Mutations at the interface between a nanobody and an actinomycete nucleic acid-binding protein

The target is a nucleic acid-binding protein from Actinomycetes, or possibly one domain of it, with the sequence: MTRFVIGADVAFRLAAERSAVDAGHQLVAPTLLRSQLLTQLYQAVRRGELTKKEADGRLDYVRSLRIRLLGDRVLQAVAWRIADQLGWPDTYDAEYVALTQLQADAFVTLDTALADAVRDLVTVAPYDALS

The site spans a helical surface and neighbouring strands and loops. The binder is a nanobody (VHH) that starts as: QVQLQESGGGLVQAGGSLRLSCAASGNISSFVSIGWYRQAPGKEREFVAGIIVGVIFYADSVKGRFTISRDNAKNTVYLQMNSLKPEDTAVYYCAARRRGGGLPYWGQGTQVTVSS

A model of the two together, with the target as the first chain:
């Protein structure tokens, strides 16, 4: 069983494509994922890229993926350390990287700049590793 | 390539102490993270203590009772476990990540049993 941290961009893409995740994989994410996904879907509706009903259906799909959401004190502390080490202006991306360090094998993101920035700290896997 | 070997587990009464060791085949200063996880029967594996990006972290359930340390000359990381409780009963695993990526390396585990 391989455990992956996924970014909100990955969750958005899985929902848009209705892509299956291999049953031998476990998905984890910070609780922050919930808010980030919600705002991305809201923005897509505002841009006319999908209807509200379609956005609701995508939220339902993401819930069906049974992503483990975590947000404890240790995650926050490690995220702070990582953001500080990398000189980042905030801790949002660092929460995903910290969770990978603590609870997962690899991090999956569509953001190539983020992937390059964190390769020395965690394993970054491609989107296709999920299938 | 990297091998991690845990030792020091055993049976101990509540309130007692144990010291776990994790001997690494490589230079432990080259790891971006190294630390301890535990898994009780029927439960998910959980983080216990680790040296992550050069800083020591503890899970809340063990903070103040457990101490992680390292001996670079022996390529060994230790977990000193004091004031042990029955809920600390688990298989304890050492895990490490090298700089530059790759999947984490895991030891085989050592059983810790705390009797009341």
């Amino acid at each position: 069983m391989t455990r992956f941290v996924i970014g909100a961009d990955v969750a958005f893409r899985l929902a848009a494509e209705r892509s299956a995740v291999d049953a031998g994989h476990q998905l984890v994410a910070p609780t922050l994922l919930r808010s980030q996904l919600l705002t991305q879907l809201y923005q897509a509706v505002r841009r006319g890229e999908l209807t509200k009903k379609e956005a609701d259906g995508r939220l339902d799909y993401v819930r069906s993926l049974r992503i483990r959401l975590l947000g404890d004190r240790v995650l926050q502390a490690v995220a702070w350390r990582i953001a500080d080490q990398l000189g980042w202006p905030d801790t949002y991306d660092a929460e995903y990287v910290a969770l990978t360090q603590l609870q997962a094998d690899a991090f999956v993101t569509l953001d190539t700049a983020l992937a390059d920035a964190v390769r020395d700290l965690v394993t970054v896997a491609p989107y296709d590793a999920l299938s | 390539q990297v091998q991690l070997q845990e030792s020091g587990g055993g049976l101990v009464q509540a309130g007692g102490s144990l010291r776990l060791s994790c001997a690494a085949s490589g230079n432990i200063s080259s790891f971006v993270s190294i630390g301890w996880y535990r898994q009780a029967p029927g439960k998910e594996r959980e983080f216990v203590a680790g040296i992550i990006v050069g800083v020591i972290f503890y899970a809340d359930s063990v903070k103040g009772r457990f101490t992680i340390s390292r001996d670079n000359a022996k390529n060994t990381v230790y977990l000193q476990m004091n004031s042990l409780k029955p809920e600390d009963t688990a298989v304890y695993y050492c895990a490490a990540r090298r700089r530059g990526g790759g999947l984490p390396y895991w030891g085989q585990g050592t059983q810790v049993t705390v009797s009341s």

Residues are numbered sequentially along each chain, not by an antibody scheme. The target's helices present nonpolar Val74, Ala77, Val78 and Leu102 among polar Arg73, Arg81 and Gln101, while its loops contribute Ala104, Asp105 and Thr123. All structures are predicted, and the rankings are computed from their interfaces rather than measured. Each mutant is compared with the parent sequence, the best binder design up to that point.

The first mutant changes leucine 103 to phenylalanine and proline 104 to lysine in CDR3. Leu103 rests against target Asp105 and hydrogen-bonds through its backbone to Thr123, while Pro104 only grazes Asp105. The mutant ranks better and becomes the parent sequence. Phe103 makes little contact, but Lys104 bonds to the backbone of target Gln101, and the backbone of binder Gly101 gains a bond to Thr123. These polar contacts may explain the gain, although neither mutation is tested alone.

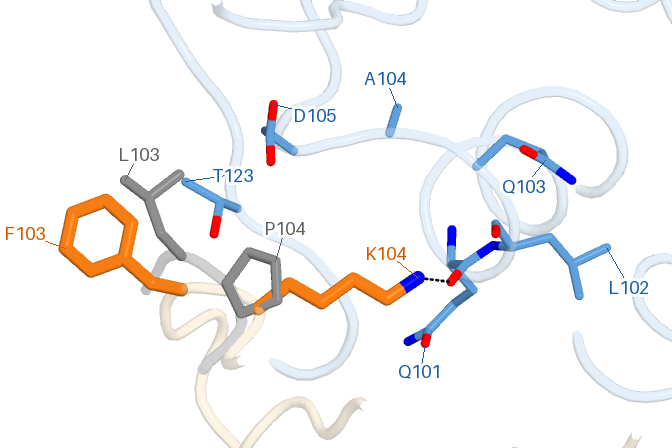
Leucine 103 to phenylalanine and proline 104 to lysine, with old side chains gray, new ones orange, and target residues including Gln101, Asp105 and Thr123 blue. The close-ups each come from a single predicted structure, whose polar contacts are dashed; a bond that most other predictions lack is treated as absent in the text.

The next mutant combines serine 33 to threonine in CDR1 with glycine 102 to serine in CDR3. Ser33 hydrogen-bonds to target Gln101, and the Gly102 backbone to target Thr123. This pair ranks worse. Both bonds survive, so the contacts do not explain the decline.

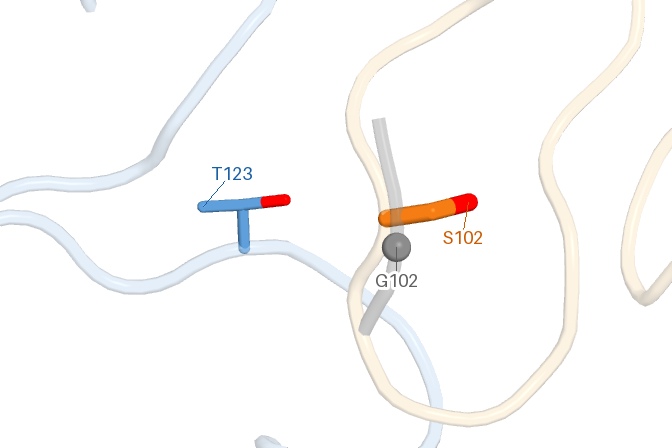
Glycine 102 to serine, beside target Thr123.

Arginine 99 to glycine and glycine 100 to histidine alter the part of CDR3 facing target Asp120. Arg99 brushes that residue, whereas the Gly100 backbone hydrogen-bonds to it. The result ranks worse than the parent sequence. The bonds to Asp120 disappear, as does the backbone bond between binder Gly101 and target Arg119, and both new residues touch the target only lightly. Glycine adopts backbone angles that other residues resist, and the loop may need that freedom at position 100.

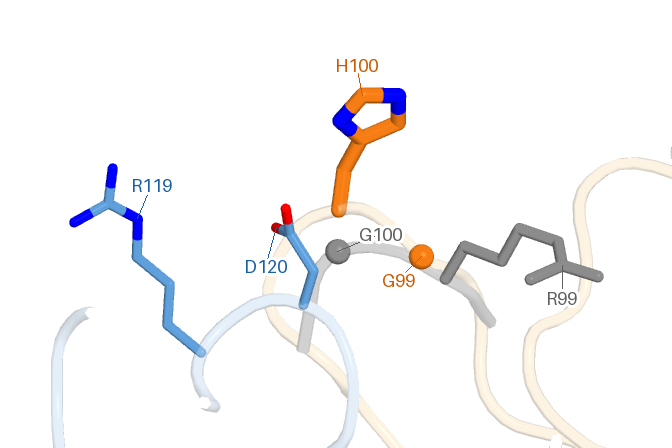
Arginine 99 to glycine and glycine 100 to histidine, with target Arg119 and Asp120.

In CDR2, valine 53 to asparagine is paired with phenylalanine 57 to glycine. Val53 lies against target Arg81 and Gln85, with a backbone bond to Arg81, and Phe57 covers target Ala77, Val78 and Arg81. The mutant ranks far worse, and its position on the target cannot be predicted reliably. Removing an aromatic ring and making a nearby residue polar probably strips nonpolar cover from the helix, but the two effects cannot be separated.

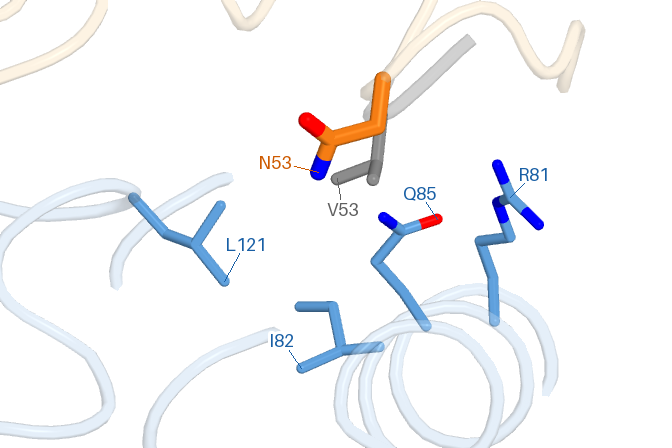
Valine 53 to asparagine, overlaid on the parent pose near target Arg81, Ile82, Gln85 and Leu121.

Serine 33 to threonine returns, now with lysine 104 to arginine. Both original residues hydrogen-bond to target Gln101, the lysine to its backbone. This combination ranks far worse. Thr33 keeps its bond, but Arg104 bonds instead to the backbone of target Ala104. Binder Tyr37 loses its packing against target Leu102, and binder Val53 trades packing on target Arg81 for Leu121. These scattered changes suggest a shift in how the nanobody sits, which either mutation could cause.

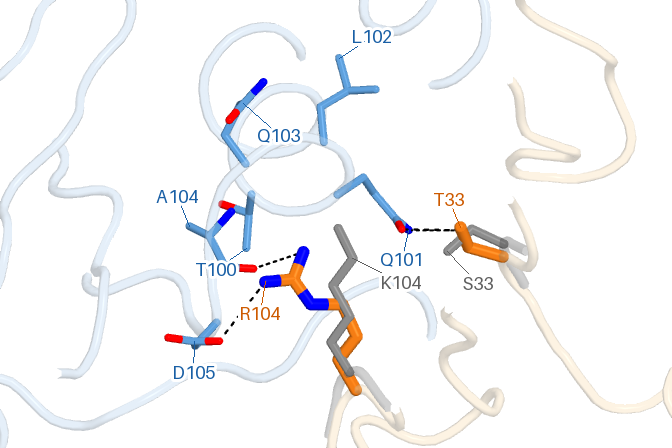
Serine 33 to threonine and lysine 104 to arginine, along target Thr100 through Asp105.

A single mutation, glycine 100 to alanine, adds a methyl group where the binder backbone bonds to target Asp120. It ranks far worse, and no dependable model of the complex emerges. Here the loss belongs to one position. As with histidine, a side chain may crowd the target or disfavor the loop shape that brings the two backbones together.

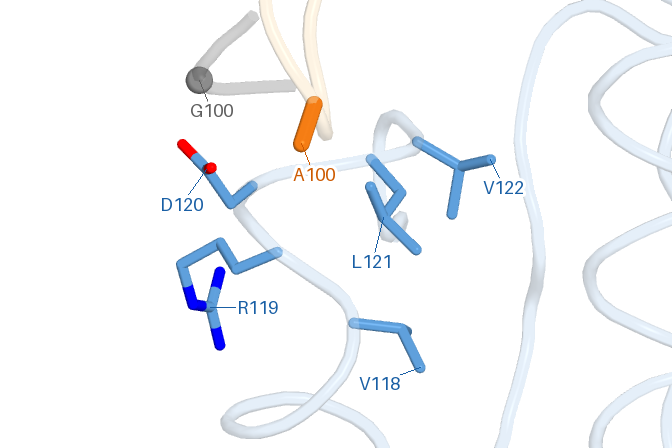
Glycine 100 to alanine, superimposed on the parent pose beside target Val118 through Val122.

Serine 33 to aspartate and isoleucine 52 to leucine affect, respectively, a hydrogen bond to target Gln101 and a nonpolar contact with target Val78. Together they rank far worse, leaving the binding arrangement uncertain. Burying a charge at position 33 could be costly, and leucine's different branching could fit Val78 poorly.

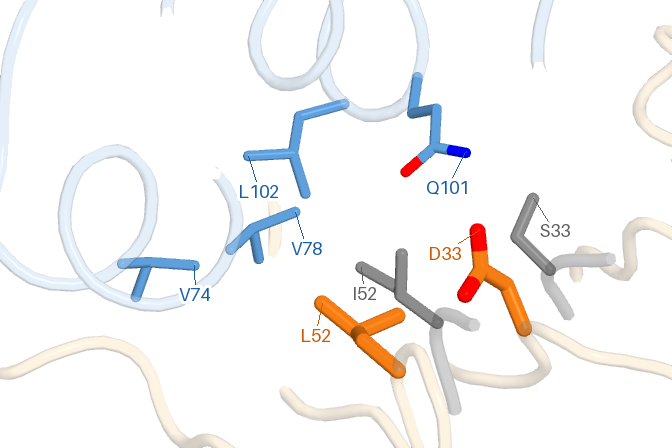
Serine 33 to aspartate and isoleucine 52 to leucine, with target Val74, Val78, Gln101 and Leu102.

Serine 33 to glycine, made alone, removes the side chain that bonds to target Gln101. The ranking is far worse, and the nanobody cannot be placed with confidence. The serine probably helps through its hydroxyl, and glycine may also loosen the backbone. A bond here is no guarantee, since both threonine mutants keep one and still fall behind.

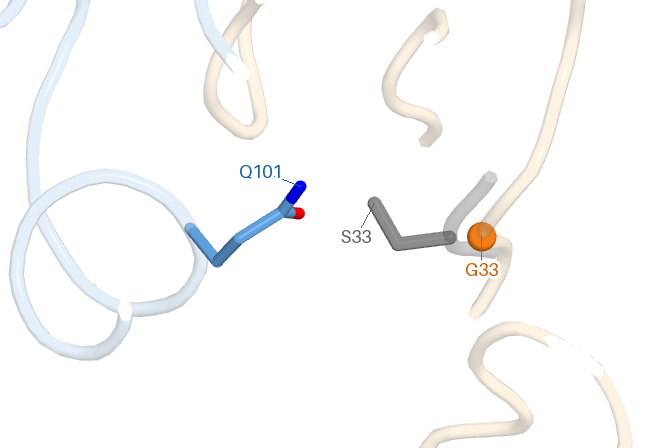
Serine 33 to glycine, laid onto the parent pose next to target Gln101.

Another mutant joins isoleucine 52 to tryptophan with glycine 100 to alanine, replacing residues that contact target Val78 and Asp120, respectively. It ranks far worse and yields no trustworthy pose. Ala100 alone is enough for such a result, so little can be concluded about the bulky tryptophan.

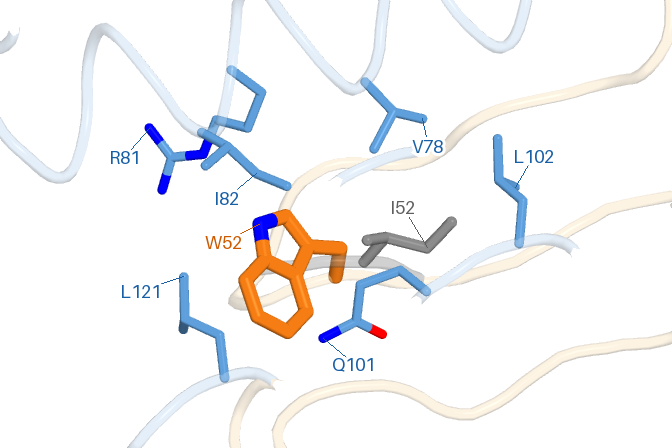
Isoleucine 52 to tryptophan, overlaid on the parent pose among target residues including Val78, Arg81 and Gln101.

Valine 55 to glutamate places a negative charge at a CDR2 position that leans on target Arg81. This mutant ranks better and is carried forward as the parent sequence. Glu55 retains the packing and adds a salt bridge to Arg81. The likely advantage is that its methylene groups can lie along the arginine while its carboxylate pairs with the charged tip.

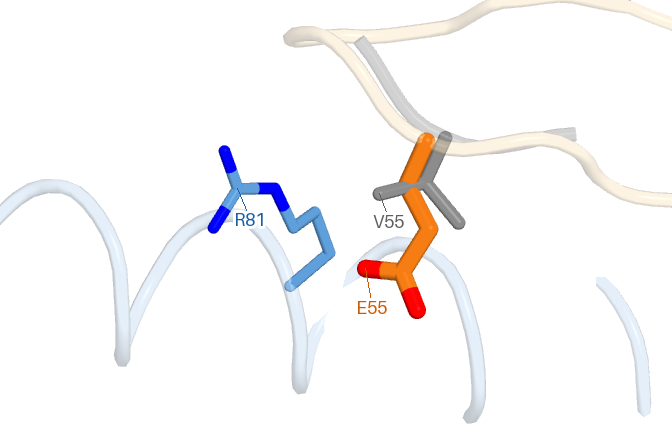
Valine 55 to glutamate, beside target Arg81.

Glycine 100 to alanine is next combined with glycine 101 to leucine. In the parent sequence, Gly100 bonds backbone to backbone with target Asp120, and Gly101 does so with target Arg119 and Thr123. The double mutant ranks worse. Neither new residue holds a stable contact, although the backbone of binder Phe103 picks up a bond to Thr123. The loop appears to lift away, consistent with the other replacements of Gly100.

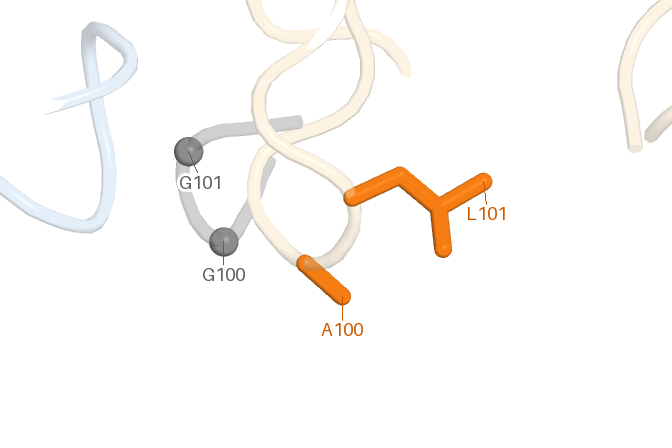
Glycine 100 to alanine and glycine 101 to leucine, with the parent laid onto the mutant pose and no target residue near enough to draw.

Phenylalanine 103 to tryptophan comes with lysine 104 to proline, which restores the starting residue there. Phe103 only skims target Asp105 and Thr123, and Lys104 bonds to the backbone of target Gln101. The pair ranks better, and both mutations enter the parent sequence. Trp103 settles against target Thr2, Asp105 and Ala106, and Pro104 against Asp105. The larger ring plausibly covers more surface while proline stiffens the loop. Their shares are unknown, but the lysine's bond is evidently dispensable in this setting.

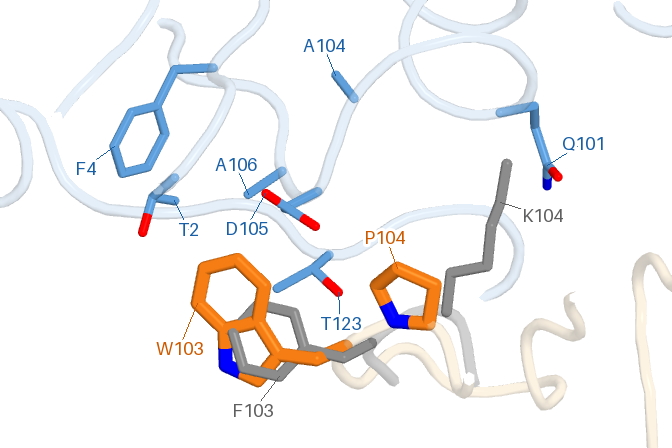
Phenylalanine 103 to tryptophan and lysine 104 to proline, with target residues including Thr2, Gln101, Asp105 and Ala106.

Serine 33 to alanine and valine 53 to methionine replace the hydroxyl that bonds to target Gln101 and the side chain lying on target Arg81 and Gln85. A worse ranking follows. Met53 keeps the valine's contacts and also reaches target Ile82 and Leu121, but Ala33 scarcely meets Gln101. The lost hydrogen bond may outweigh the extra packing, in line with the glycine result at position 33.

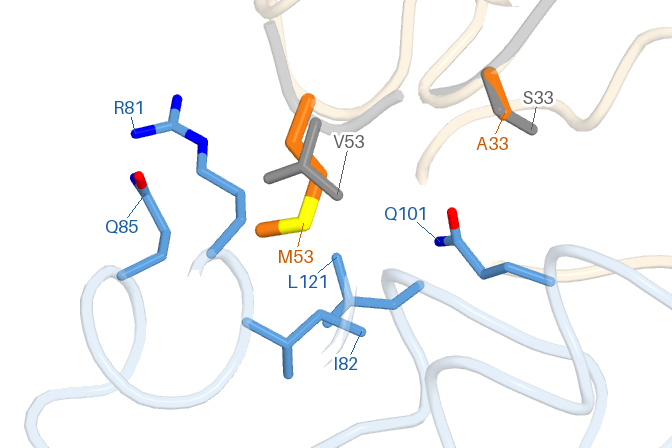
Serine 33 to alanine and valine 53 to methionine, with target Arg81, Ile82, Gln85, Gln101 and Leu121.

Valine 32 to phenylalanine is made together with arginine 97 to lysine. Val32 contacts target Leu121, and Arg97 hydrogen-bonds to the backbone of target Thr100, Ala104 and Asp105. This mutant ranks far worse, with too uncertain a pose to assign contacts. Lysine probably cannot reproduce the bonds of arginine's broad guanidinium group, and phenylalanine may be too large for its place.

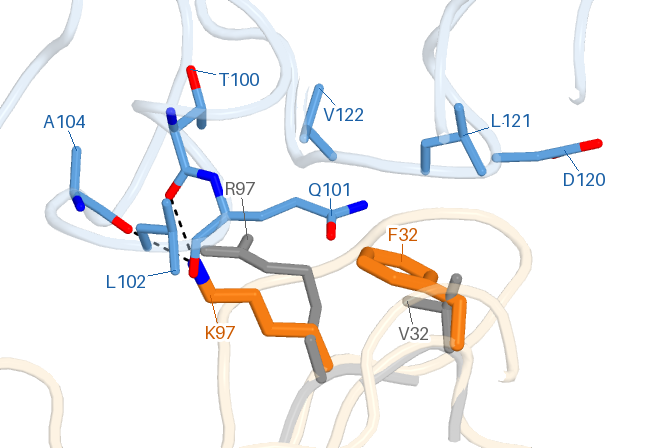
Valine 32 to phenylalanine and arginine 97 to lysine, near target residues including Thr100, Ala104 and Leu121.

Arginine 97 to phenylalanine, on its own, puts an aromatic ring in place of the side chain bonded to that same stretch of target backbone. It ranks far worse. Phe97 fits against target Thr100, Gln101 and Val122, but its ring cannot supply those hydrogen bonds. Binder Tyr37 and Gly100 also lose their bonds to the backbone of target Leu102 and Asp120, and binder Arg45 approaches the like-charged target Arg3. Arg97 therefore appears to hold the wider interface in register.

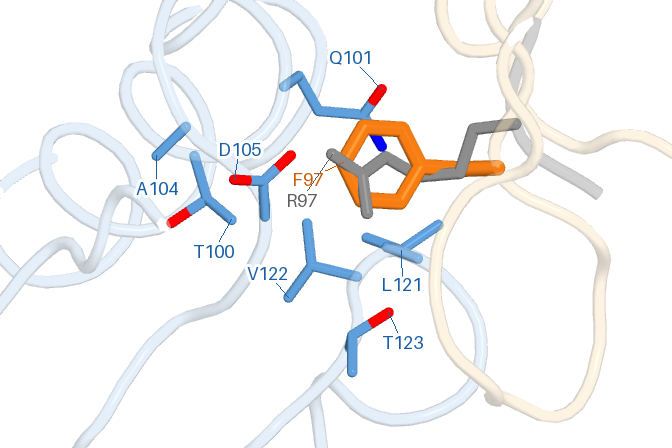
Arginine 97 to phenylalanine, among target residues including Thr100, Gln101, Ala104, Asp105 and Val122.

The best design overall differs from the start by valine 55 to glutamate and leucine 103 to tryptophan. It ranks far better than the starting nanobody, and its interface is predicted with confidence. Its sequence is: QVQLQESGGGLVQAGGSLRLSCAASGNISSFVSIGWYRQAPGKEREFVAGIIVGEIFYADSVKGRFTISRDNAKNTVYLQMNSLKPEDTAVYYCAARRRGGGWPYWGQGTQVTVSS

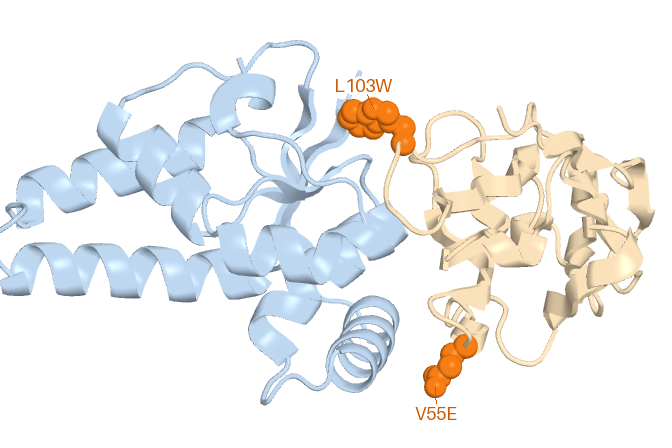
The whole final complex, with the target pale blue, the binder pale orange, and binder Glu55 and Trp103 as orange spheres.

The predictions favor a binder that hydrogen-bonds to this target's exposed backbone, using arginine at position 97 and a glycine run at 100 to 102, with serine at 33 to meet target Gln101. Single mutations support Arg97, Gly100 and Ser33 most directly, along with glutamate at 55 opposite target Arg81. Tryptophan at 103 beside proline at 104 is favored as a pair near target Asp105. Nonpolar binder residues Val32, Ile52, Val53 and Phe57 cover the helices, though they are changed only in combinations. Framework Tyr37 and Phe47 contact target Leu102, and binder Glu44 and Asp60 pair with target arginines, but none of these is mutated. For predicted binding, the changes to avoid are adding side chains to the glycine run, removing the hydroxyl at 33, stripping the nonpolar cover at 53 and 57 together, and trading the hydrogen bonds of Arg97 for hydrophobic bulk.